# Design review: an antibody Fv against ThiS

The target was the thiamine biosynthesis protein ThiS from a Gammaproteobacteria bacterium.

Target sequence: MLLKVNGDSVEIDDGSNIDELLDMLEIPKTKVAVELNGVVIPNSELLGKALKDQDILEIVRAIGGG

Starting Fv: VH: EVQLQQSGAELVRPGALVKLSCKASGFTSTLYAIHWVKQRPEQGLELIGWIVTWLGLEIYDPKFQDKASITADTSSNTAYLQLSSLTSEDTAVYYCARSEYKTMRYWGQGTTLTVSS VL: DIKMTQSPSSMSASLGESVTITCKASRDIKNYLSWYQQKPWKSPKTLIYYANRLMDGVPSRFSGSGSGQDYSLTISSLESDDTATYYCLQTSSSVRTFGSGTKLELK

The two are predicted to dock like this:
């Protein structure tokens, strides 16, 4: 499936979740905040949050470091 | 053309500090990490650490956390490796590699560091 | 840290033969394994990513296989240009780990 992450196109295997996306993008999930299709996703929900083709994500560094 | 251009060879004394650079050009994606890899003469490849350049997040192999400091300047597309308290064990070729999707897809030409007493 | 055990450390083979190099991870690395070729005095070259996907421009006689903890690089129809050292790399964990390398010489 094809996603948009911070404006860039990203390809990932079908059935992937946000946790797997962050892992593929080499991002420690404890150090970032994630917005999926305009909705902020809490760190506790990243593992279970499935991605769909054409999903739009914004990933930013979390305040307070980690 | 997609390139990683590393800074020139360095000859330094023990105890000194050196800063090596790796400039990326010709890329269209901004979602990448830069890895720094050490190779001593006739030895294998050894990861120093890496940085998610667009977030400024660095990770080190524990063996290098007191030796190395990795930074990036996104405005110039340049990553840096700073090595401190140099000893003869730091004599090596240092490679940068651009990682995309957890793969080192592009490699710099290497920088030779020689630490001589 | 994830330990990578690469074998053999060196090997010799004849032109046209097929060889297999293995890497075993100390835990499941979920196909986050890549293979690199390095010739003397040269930067490494990426051959295979995500366990079995060929980089653009890499001949199809290179193939990757495996899953979980056990991964292999197979080079079929060996050519003299394949004389090099080969490395695996796991990128499943934040502390990335190379295998120790396999020196391949053609006879």
């Amino acid at each position: 499936m094809l996603l948009k992450v911070n404006g860039d196109s990203v390809e990932i295997d079908d059935g992937s979740n946000i946790d797997e996306l962050l892992d593929m993008l080499e991002i420690p999930k404890t150090k970032v905040a994630v917005e999926l299709n305009g909705v902020v996703i809490p760190n506790s929900e990243l593992l279970g949050k499935a991605l769909k083709d054409q999903d739009i994500l914004e990933i930013v560094r979390a305040i307070g470091g980690g | 053309e997609v390139q990683l251009q590393q800074s020139g060879a360095e000859l330094v004394r023990p105890g000194a500090l050196v800063k090596l650079s790796c400039k990326a050009s010709g890329f269209t994606s901004t979602l990448y990490a830069i890895h720094w890899v050490k190779q001593r003469p006739e030895q294998g490849l050894e990861l120093i650490g890496w940085i998610v350049t667009w977030l400024g997040l660095e990770i080190y192999d524990p063996k290098f956390q007191d030796k190395a400091s990795i930074t990036a300047d996104t405005s110039s597309n340049t990553a840096y490796l700073q090595l401190s308290s140099l000893t003869s064990e730091d004599t090596a070729v240092y490679y940068c590699a651009r990682s995309e999707y957890k793969t080192m897809r592009y490699w710099g030409q290497g920088t030779t560091l020689t630490v001589s007493s | 840290d994830i330990k990578m055990t690469q074998s053999p450390s060196s090997m010799s083979a004849s032109l046209g033969e097929s060889v297999t190099i293995t890497c075993k991870a100390s835990r499941d690395i979920k196909n986050y394994l890549s293979w690199y070729q390095q010739k003397p005095w040269k930067s490494p070259k990426t051959l295979i990513y995500y366990a079995n996907r060929l980089m653009d421009g890499v001949p199809s006689r290179f193939s990757g296989s495996g899953s979980g903890q056990d991964y292999s690089l197979t080079i079929s129809s060996l050519e003299s240009d394949d004389t090099a050292t080969y490395y695996c790399l796991q990128t499943s964990s934040s502390v990335r780990t190379f295998g120790s390398g396999t020196k391949l010489e053609l006879k």

Numbering is sequential along each chain. Binder residues are marked VH or VL, and unmarked residues belong to the target.

The site included a helical stretch around D23 and M24, the following loop of E26, I27 and P28, nearby K31, and strands carrying V5, D8 and I59 to R61. In the starting design, CDR-H1 met V5 and D8, CDR-H2 covered I27 and the R61 strand, CDR-H3 lay against the helix, and CDR-L3 reached E26. All structures and changes in binding were computed, not measured.

## Trial 1: VL R96K

For VL R96K, the predicted binding verdict was strongly favorable, and the variant became the incumbent. Lysine kept the salt bridge that arginine had made from CDR-L3 to E26. VH W50 gained a hydrogen bond to the E26 backbone and VH V52 settled against I27, while VH K102 stopped packing against E26. The slimmer cation may have let CDR-H2 fit the target loop more closely.

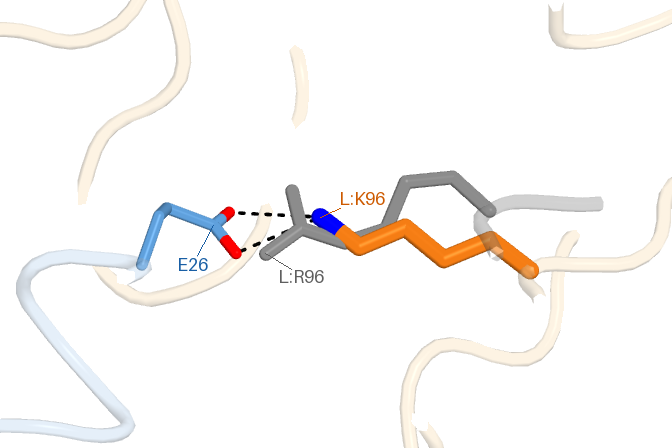
VL R96K beside E26, with the old side chain gray, the new one orange and target residues blue. Each close-up shows one of several predicted models, with close polar atoms joined by dashes; the description keeps to bonds found in a majority of the models.

## Trial 2: VH L55E+L57I+Y101G

When VH L55E+L57I+Y101G was introduced, the modelled complex was far weaker. VH L55 had rested on I27, I59 and V60, VH L57 on K31 and R61, and VH Y101 on M24. The variant could not be placed reliably, so its contacts were unknown. Putting a charge against hydrophobic residues was one plausible cost.

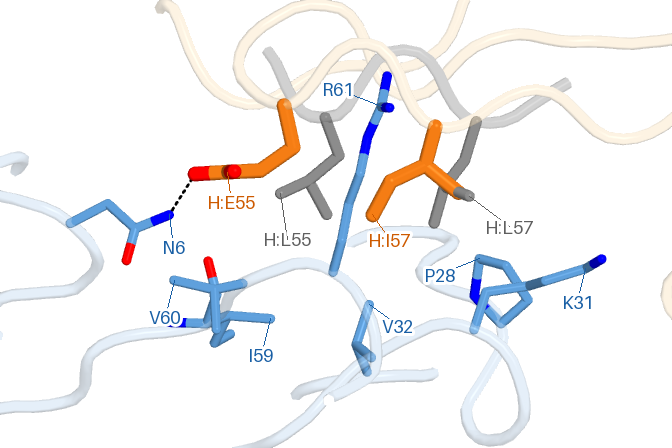
VH L55E+L57I with target N6, P28, K31, V32 and I59 to R61.

## Trial 3: VH Y101G + VL N52D+K96R

VH Y101G + VL N52D+K96R lowered predicted affinity. Glycine gave up tyrosine's packing against M24 and hydrogen bond to the E11 backbone, though its own backbone bonded to E26. VL 52 made no lasting contact in either form. With arginine back at VL 96, the VH W50 and VH V52 contacts gained in trial 1 disappeared, so the reversion probably shared the blame.

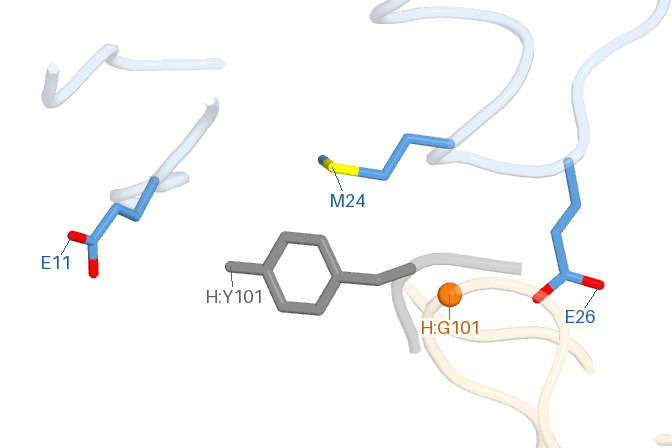
VH Y101G with target E11, M24 and E26.

## Trial 4: VH G56Y

The modelled interface after VH G56Y was about as stable as before, and the incumbent stayed. This CDR-H2 position hydrogen-bonded to R61 through its backbone, which tyrosine did just as glycine had.

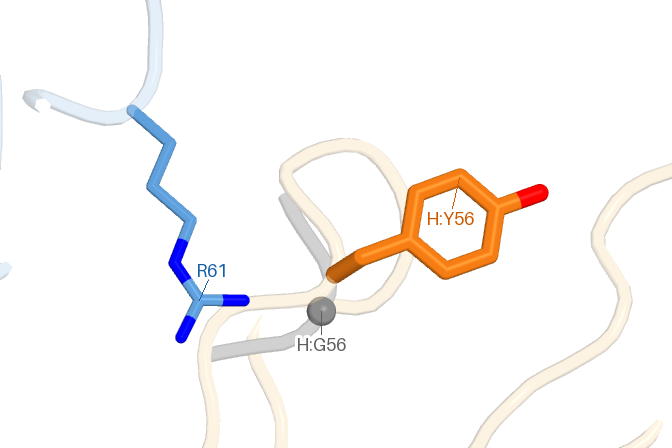
VH G56Y beside target R61.

## Trial 5: VH L57E

Carrying VH L57E, the computed complex appeared far less stable than the incumbent. Leucine had lain along K31 and R61, whereas glutamate only grazed K31 and formed no salt bridge. Hydrogen bonds from VH T30 to D8 and VH W50 to E26 were also lost. These basic target residues seemed to offer their aliphatic stems more readily than their charges.

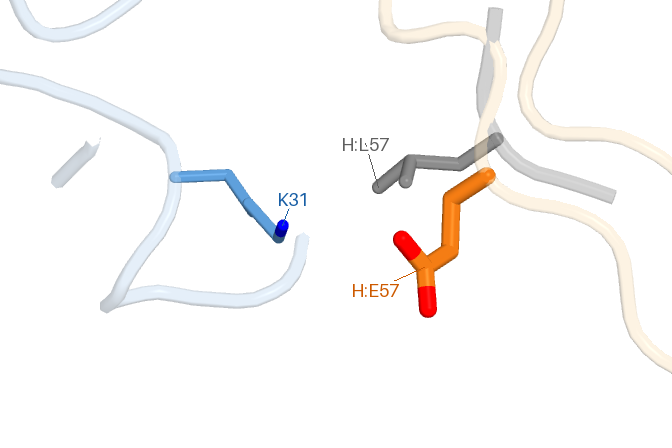
VH L57E near target K31, with the old binder superimposed on the new pose.

## Trial 6: VH G56S+S99Y + VL R53L

Predicted engagement of the target by the VH G56S+S99Y + VL R53L variant waned. VH S56 kept the backbone bond to R61, and VH Y99 both bonded to and packed against E26, as serine had. VL 53 lost a faint contact with D13, and VH K102 no longer packed against D23. Tyrosine may have crowded CDR-H3, but the contacts did not clearly explain the decline.

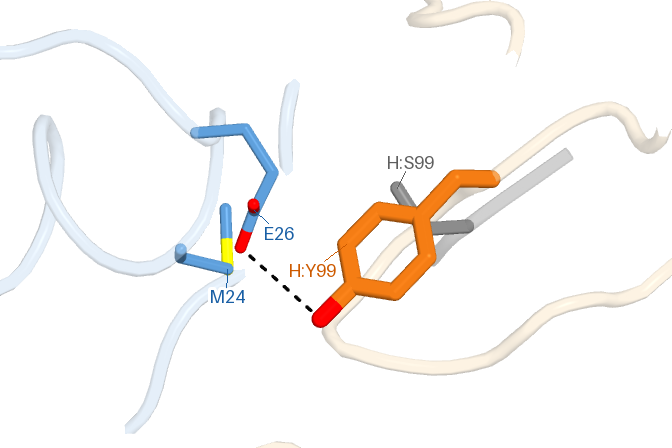
VH S99Y with target M24 and E26.

## Trial 7: VH W50D+L55Y

For VH W50D+L55Y, the computed verdict was strongly unfavorable. Aspartate replaced tryptophan's packing and hydrogen bond at E26 with a nearby negative charge, which probably repelled it. VH Y55 stayed on I27 but traded I59 and V60 for P28, V32 and R61, while VH V52, VH L57 and VH I59 lost packing. Neither mutation was tested alone.

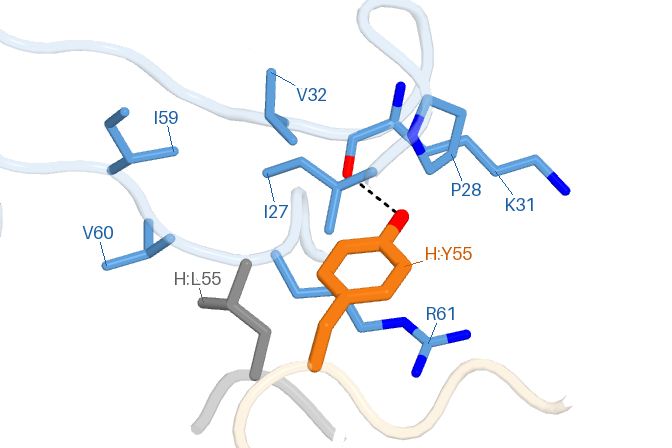
VH L55Y among target I27, P28, K31, V32 and I59 to R61.

## Trial 8: VH L31M+L57F

With VH L31M+L57F introduced, the predicted complex was weaker. In CDR-H1, methionine kept V5 but moved from D8 to N6, and neighboring VH T30 lost its hydrogen bonding to D8. Phenylalanine kept K31 but exchanged R61 for P28. Both replacements were hydrophobic, suggesting that shape also mattered.

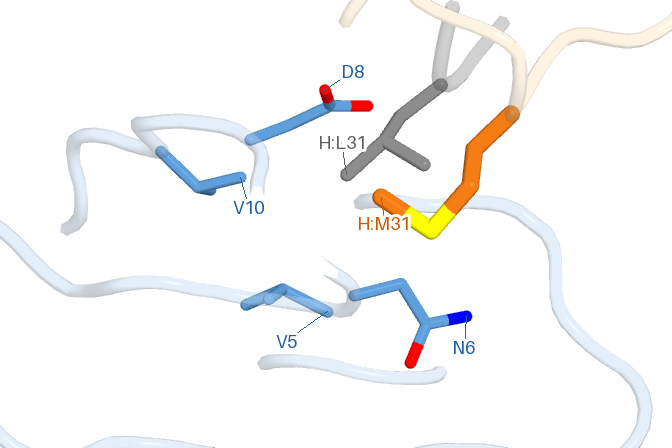
VH L31M with target V5, N6, D8 and V10.

## Trial 9: VH K102N + VL S94N

VH K102N + VL S94N raised predicted affinity, and both mutations were carried forward. In CDR-H3, asparagine gave up lysine's salt bridge with D23, instead hydrogen-bonding to the backbones of D23 and M24 and packing against M24 and E26. VL N94 reached P28, where serine had made no steady contact, and VH H35 gained a hydrogen bond to E26. A close polar fit may have outweighed the lost charge pair, although the credit could not be divided.

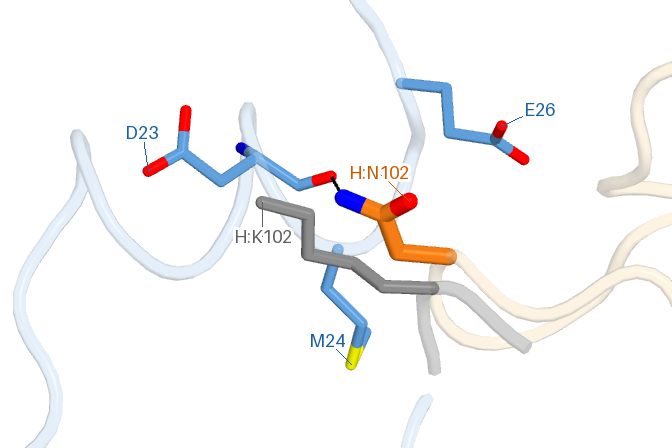
VH K102N with target D23, M24 and E26.

## Trial 10: VH G56Y+N102Q

After VH G56Y+N102Q, the modelled interface was less stable than the new incumbent's. VH 56 kept its bond to R61. Glutamine still touched M24 but lost asparagine's hydrogen bonds to the target backbone and its packing against E26. Since VH G56Y had been neutral earlier, glutamine's extra methylene was the likelier cause.

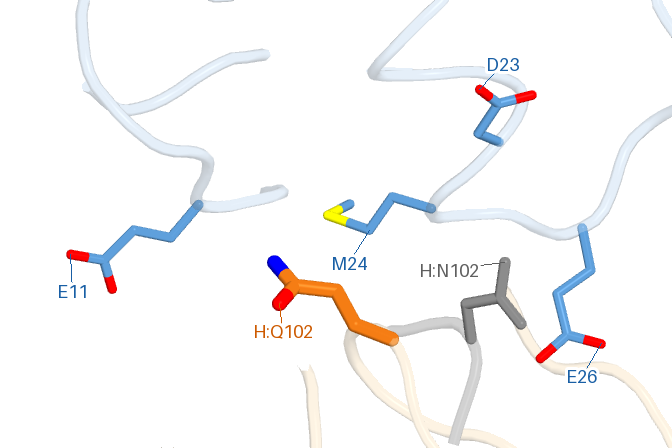
VH N102Q with target E11, D23, M24 and E26.

## Trial 11: VH G56Y

Carrying VH G56Y alone, the computed complex appeared about as stable as the incumbent, which was retained. The backbone bond to R61 again persisted. This strengthened the case that glutamine had caused the decline in trial 10.

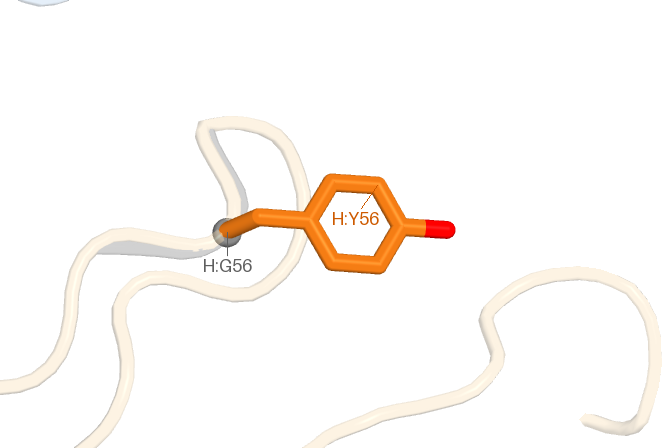
VH G56Y, with no target residue near enough to draw.

## Trial 12: VH G56Y+Y101W + VL R53H

Predicted engagement by the VH G56Y+Y101W + VL R53H variant intensified, and it became the incumbent. VH Y101 had touched M24 and bonded to the E11 backbone. Tryptophan lost that bond but spread across V10, I12, L21, M24 and L25, a hydrophobic patch between strand and helix. VH Y56 kept its backbone bond, and VL H53 lost arginine's marginal contact with D13. The larger ring was the likeliest source of the gain, though it was never isolated.

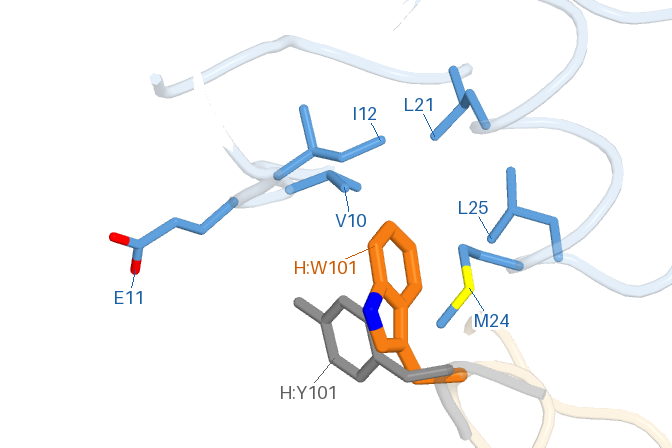
VH Y101W with target V10, E11, I12, L21, M24 and L25.

## Trial 13: VH W54F+L55F + VL K96Q

For VH W54F+L55F + VL K96Q, the predicted verdict was strongly unfavorable. VH W54 had spanned V5, N6, L25, I27 and I59, but phenylalanine reached only N6. VH F55 kept leucine's partners and added N6 and V60. VL Q96 reduced the E26 salt bridge to a hydrogen bond. Lost burial and lost charge pairing could each have contributed.

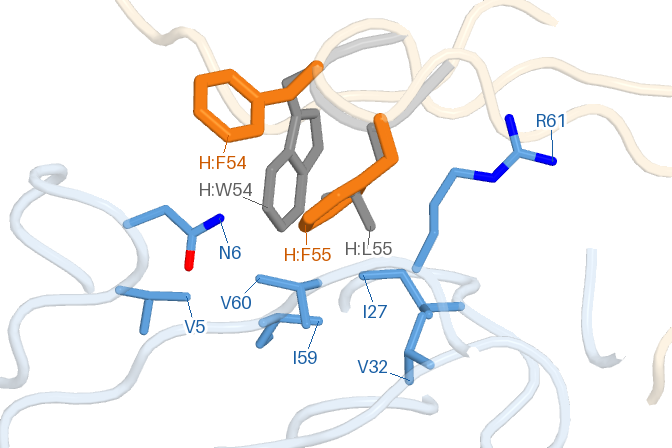
VH W54F+L55F with target V5, N6, I27, V32 and I59 to R61.

## Trial 14: VH L57E+W101H + VL K96R

When VH L57E+W101H + VL K96R was introduced, the modelled complex was far weaker. Histidine retained only M24 from the hydrophobic patch. VH E57 still lay against K31 and VL R96 still paired with E26, but VH H35 and VH W50 lost their hydrogen bonds to E26. Both VH E57 and VL R96 had fared poorly in single comparisons, so histidine's share was uncertain.

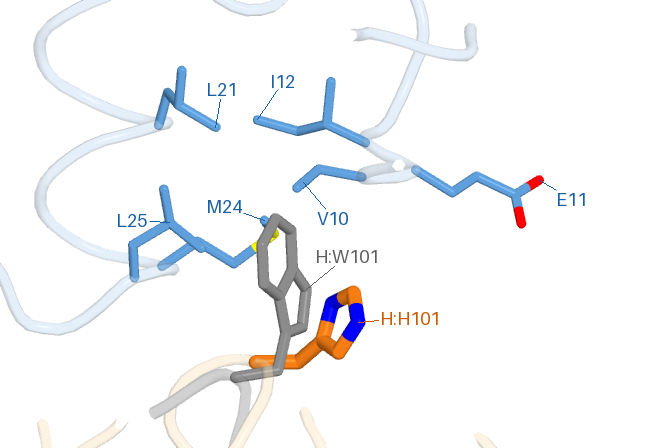
VH W101H with target V10, E11, I12, L21, M24 and L25.

## Trial 15: VL Y32M

VL Y32M left predicted affinity essentially unchanged and was not kept. The CDR-L1 tyrosine had rested on D23 and M24, while methionine only brushed M24. VL K30 lost its salt bridge with D23, but VL Y50 gained packing against M24, perhaps compensating.

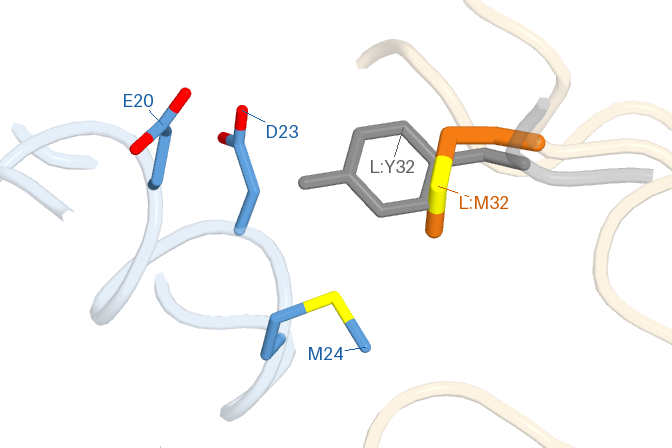
VL Y32M with target E20, D23 and M24.

## Trial 16: VH Y56D

The modelled interface after VH Y56D was about as stable as before, so tyrosine stayed. Aspartate preserved the backbone bond to R61 without forming a salt bridge, again suggesting that this side chain mattered little. New contacts from VH L57 to R61 and VL Y32 to D23 brought no evident benefit.

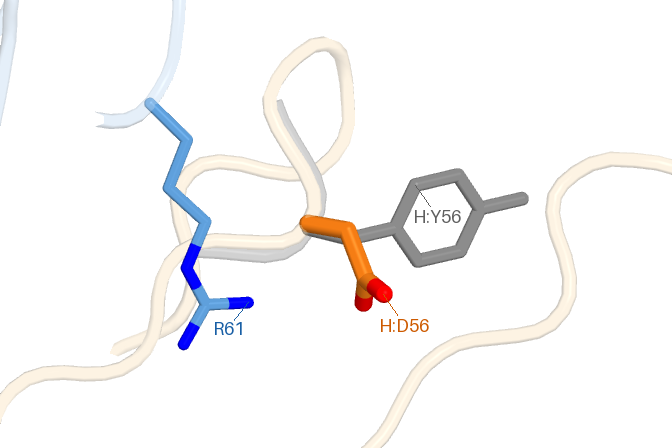
VH Y56D beside target R61.

## The design with VH G56Y+Y101W+K102N + VL R53H+S94N+R96K

The best design came from trial 12. It was predicted to bind far better than the starting Fv, and its interface was modelled with confidence.

Final Fv: VH: EVQLQQSGAELVRPGALVKLSCKASGFTSTLYAIHWVKQRPEQGLELIGWIVTWLYLEIYDPKFQDKASITADTSSNTAYLQLSSLTSEDTAVYYCARSEWNTMRYWGQGTTLTVSS VL: DIKMTQSPSSMSASLGESVTITCKASRDIKNYLSWYQQKPWKSPKTLIYYANHLMDGVPSRFSGSGSGQDYSLTISSLESDDTATYYCLQTSSNVKTFGSGTKLELK

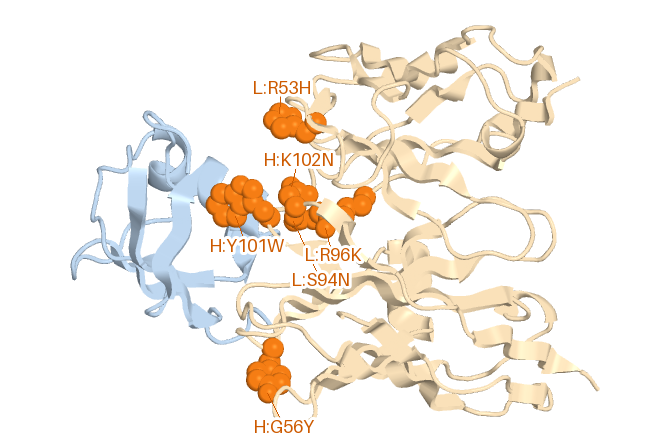
The whole final complex, with the target pale blue, the binder pale orange and side chains changed from the start as orange spheres.

## What ThiS wanted from a binder

The predictions favored a close polar surround for E26: lysine at VL 96, supported by hydrogen bonds from VH H35, VH W50 and VH S99. Lysine in place of arginine was the only gain traced to a single mutation.

They also favored broad hydrophobic coverage, with tryptophans at VH 54 and VH 101 and leucines at VH 31, VH 55 and VH 57, plus a short amide at VH 102 to meet the helix backbone. Most of these preferences were inferred from combined mutations, and VL N94 against P28 may have helped too. VH 56 accepted glycine, tyrosine or aspartate, and VL 32 tolerated methionine.

The predictions argued against acidic residues at VH 50, VH 55 and VH 57, smaller residues in place of those tryptophans, and added bulk at VH 99 or glutamine at VH 102. Away from E26, they favored shape and packing over simply matching a nearby charge.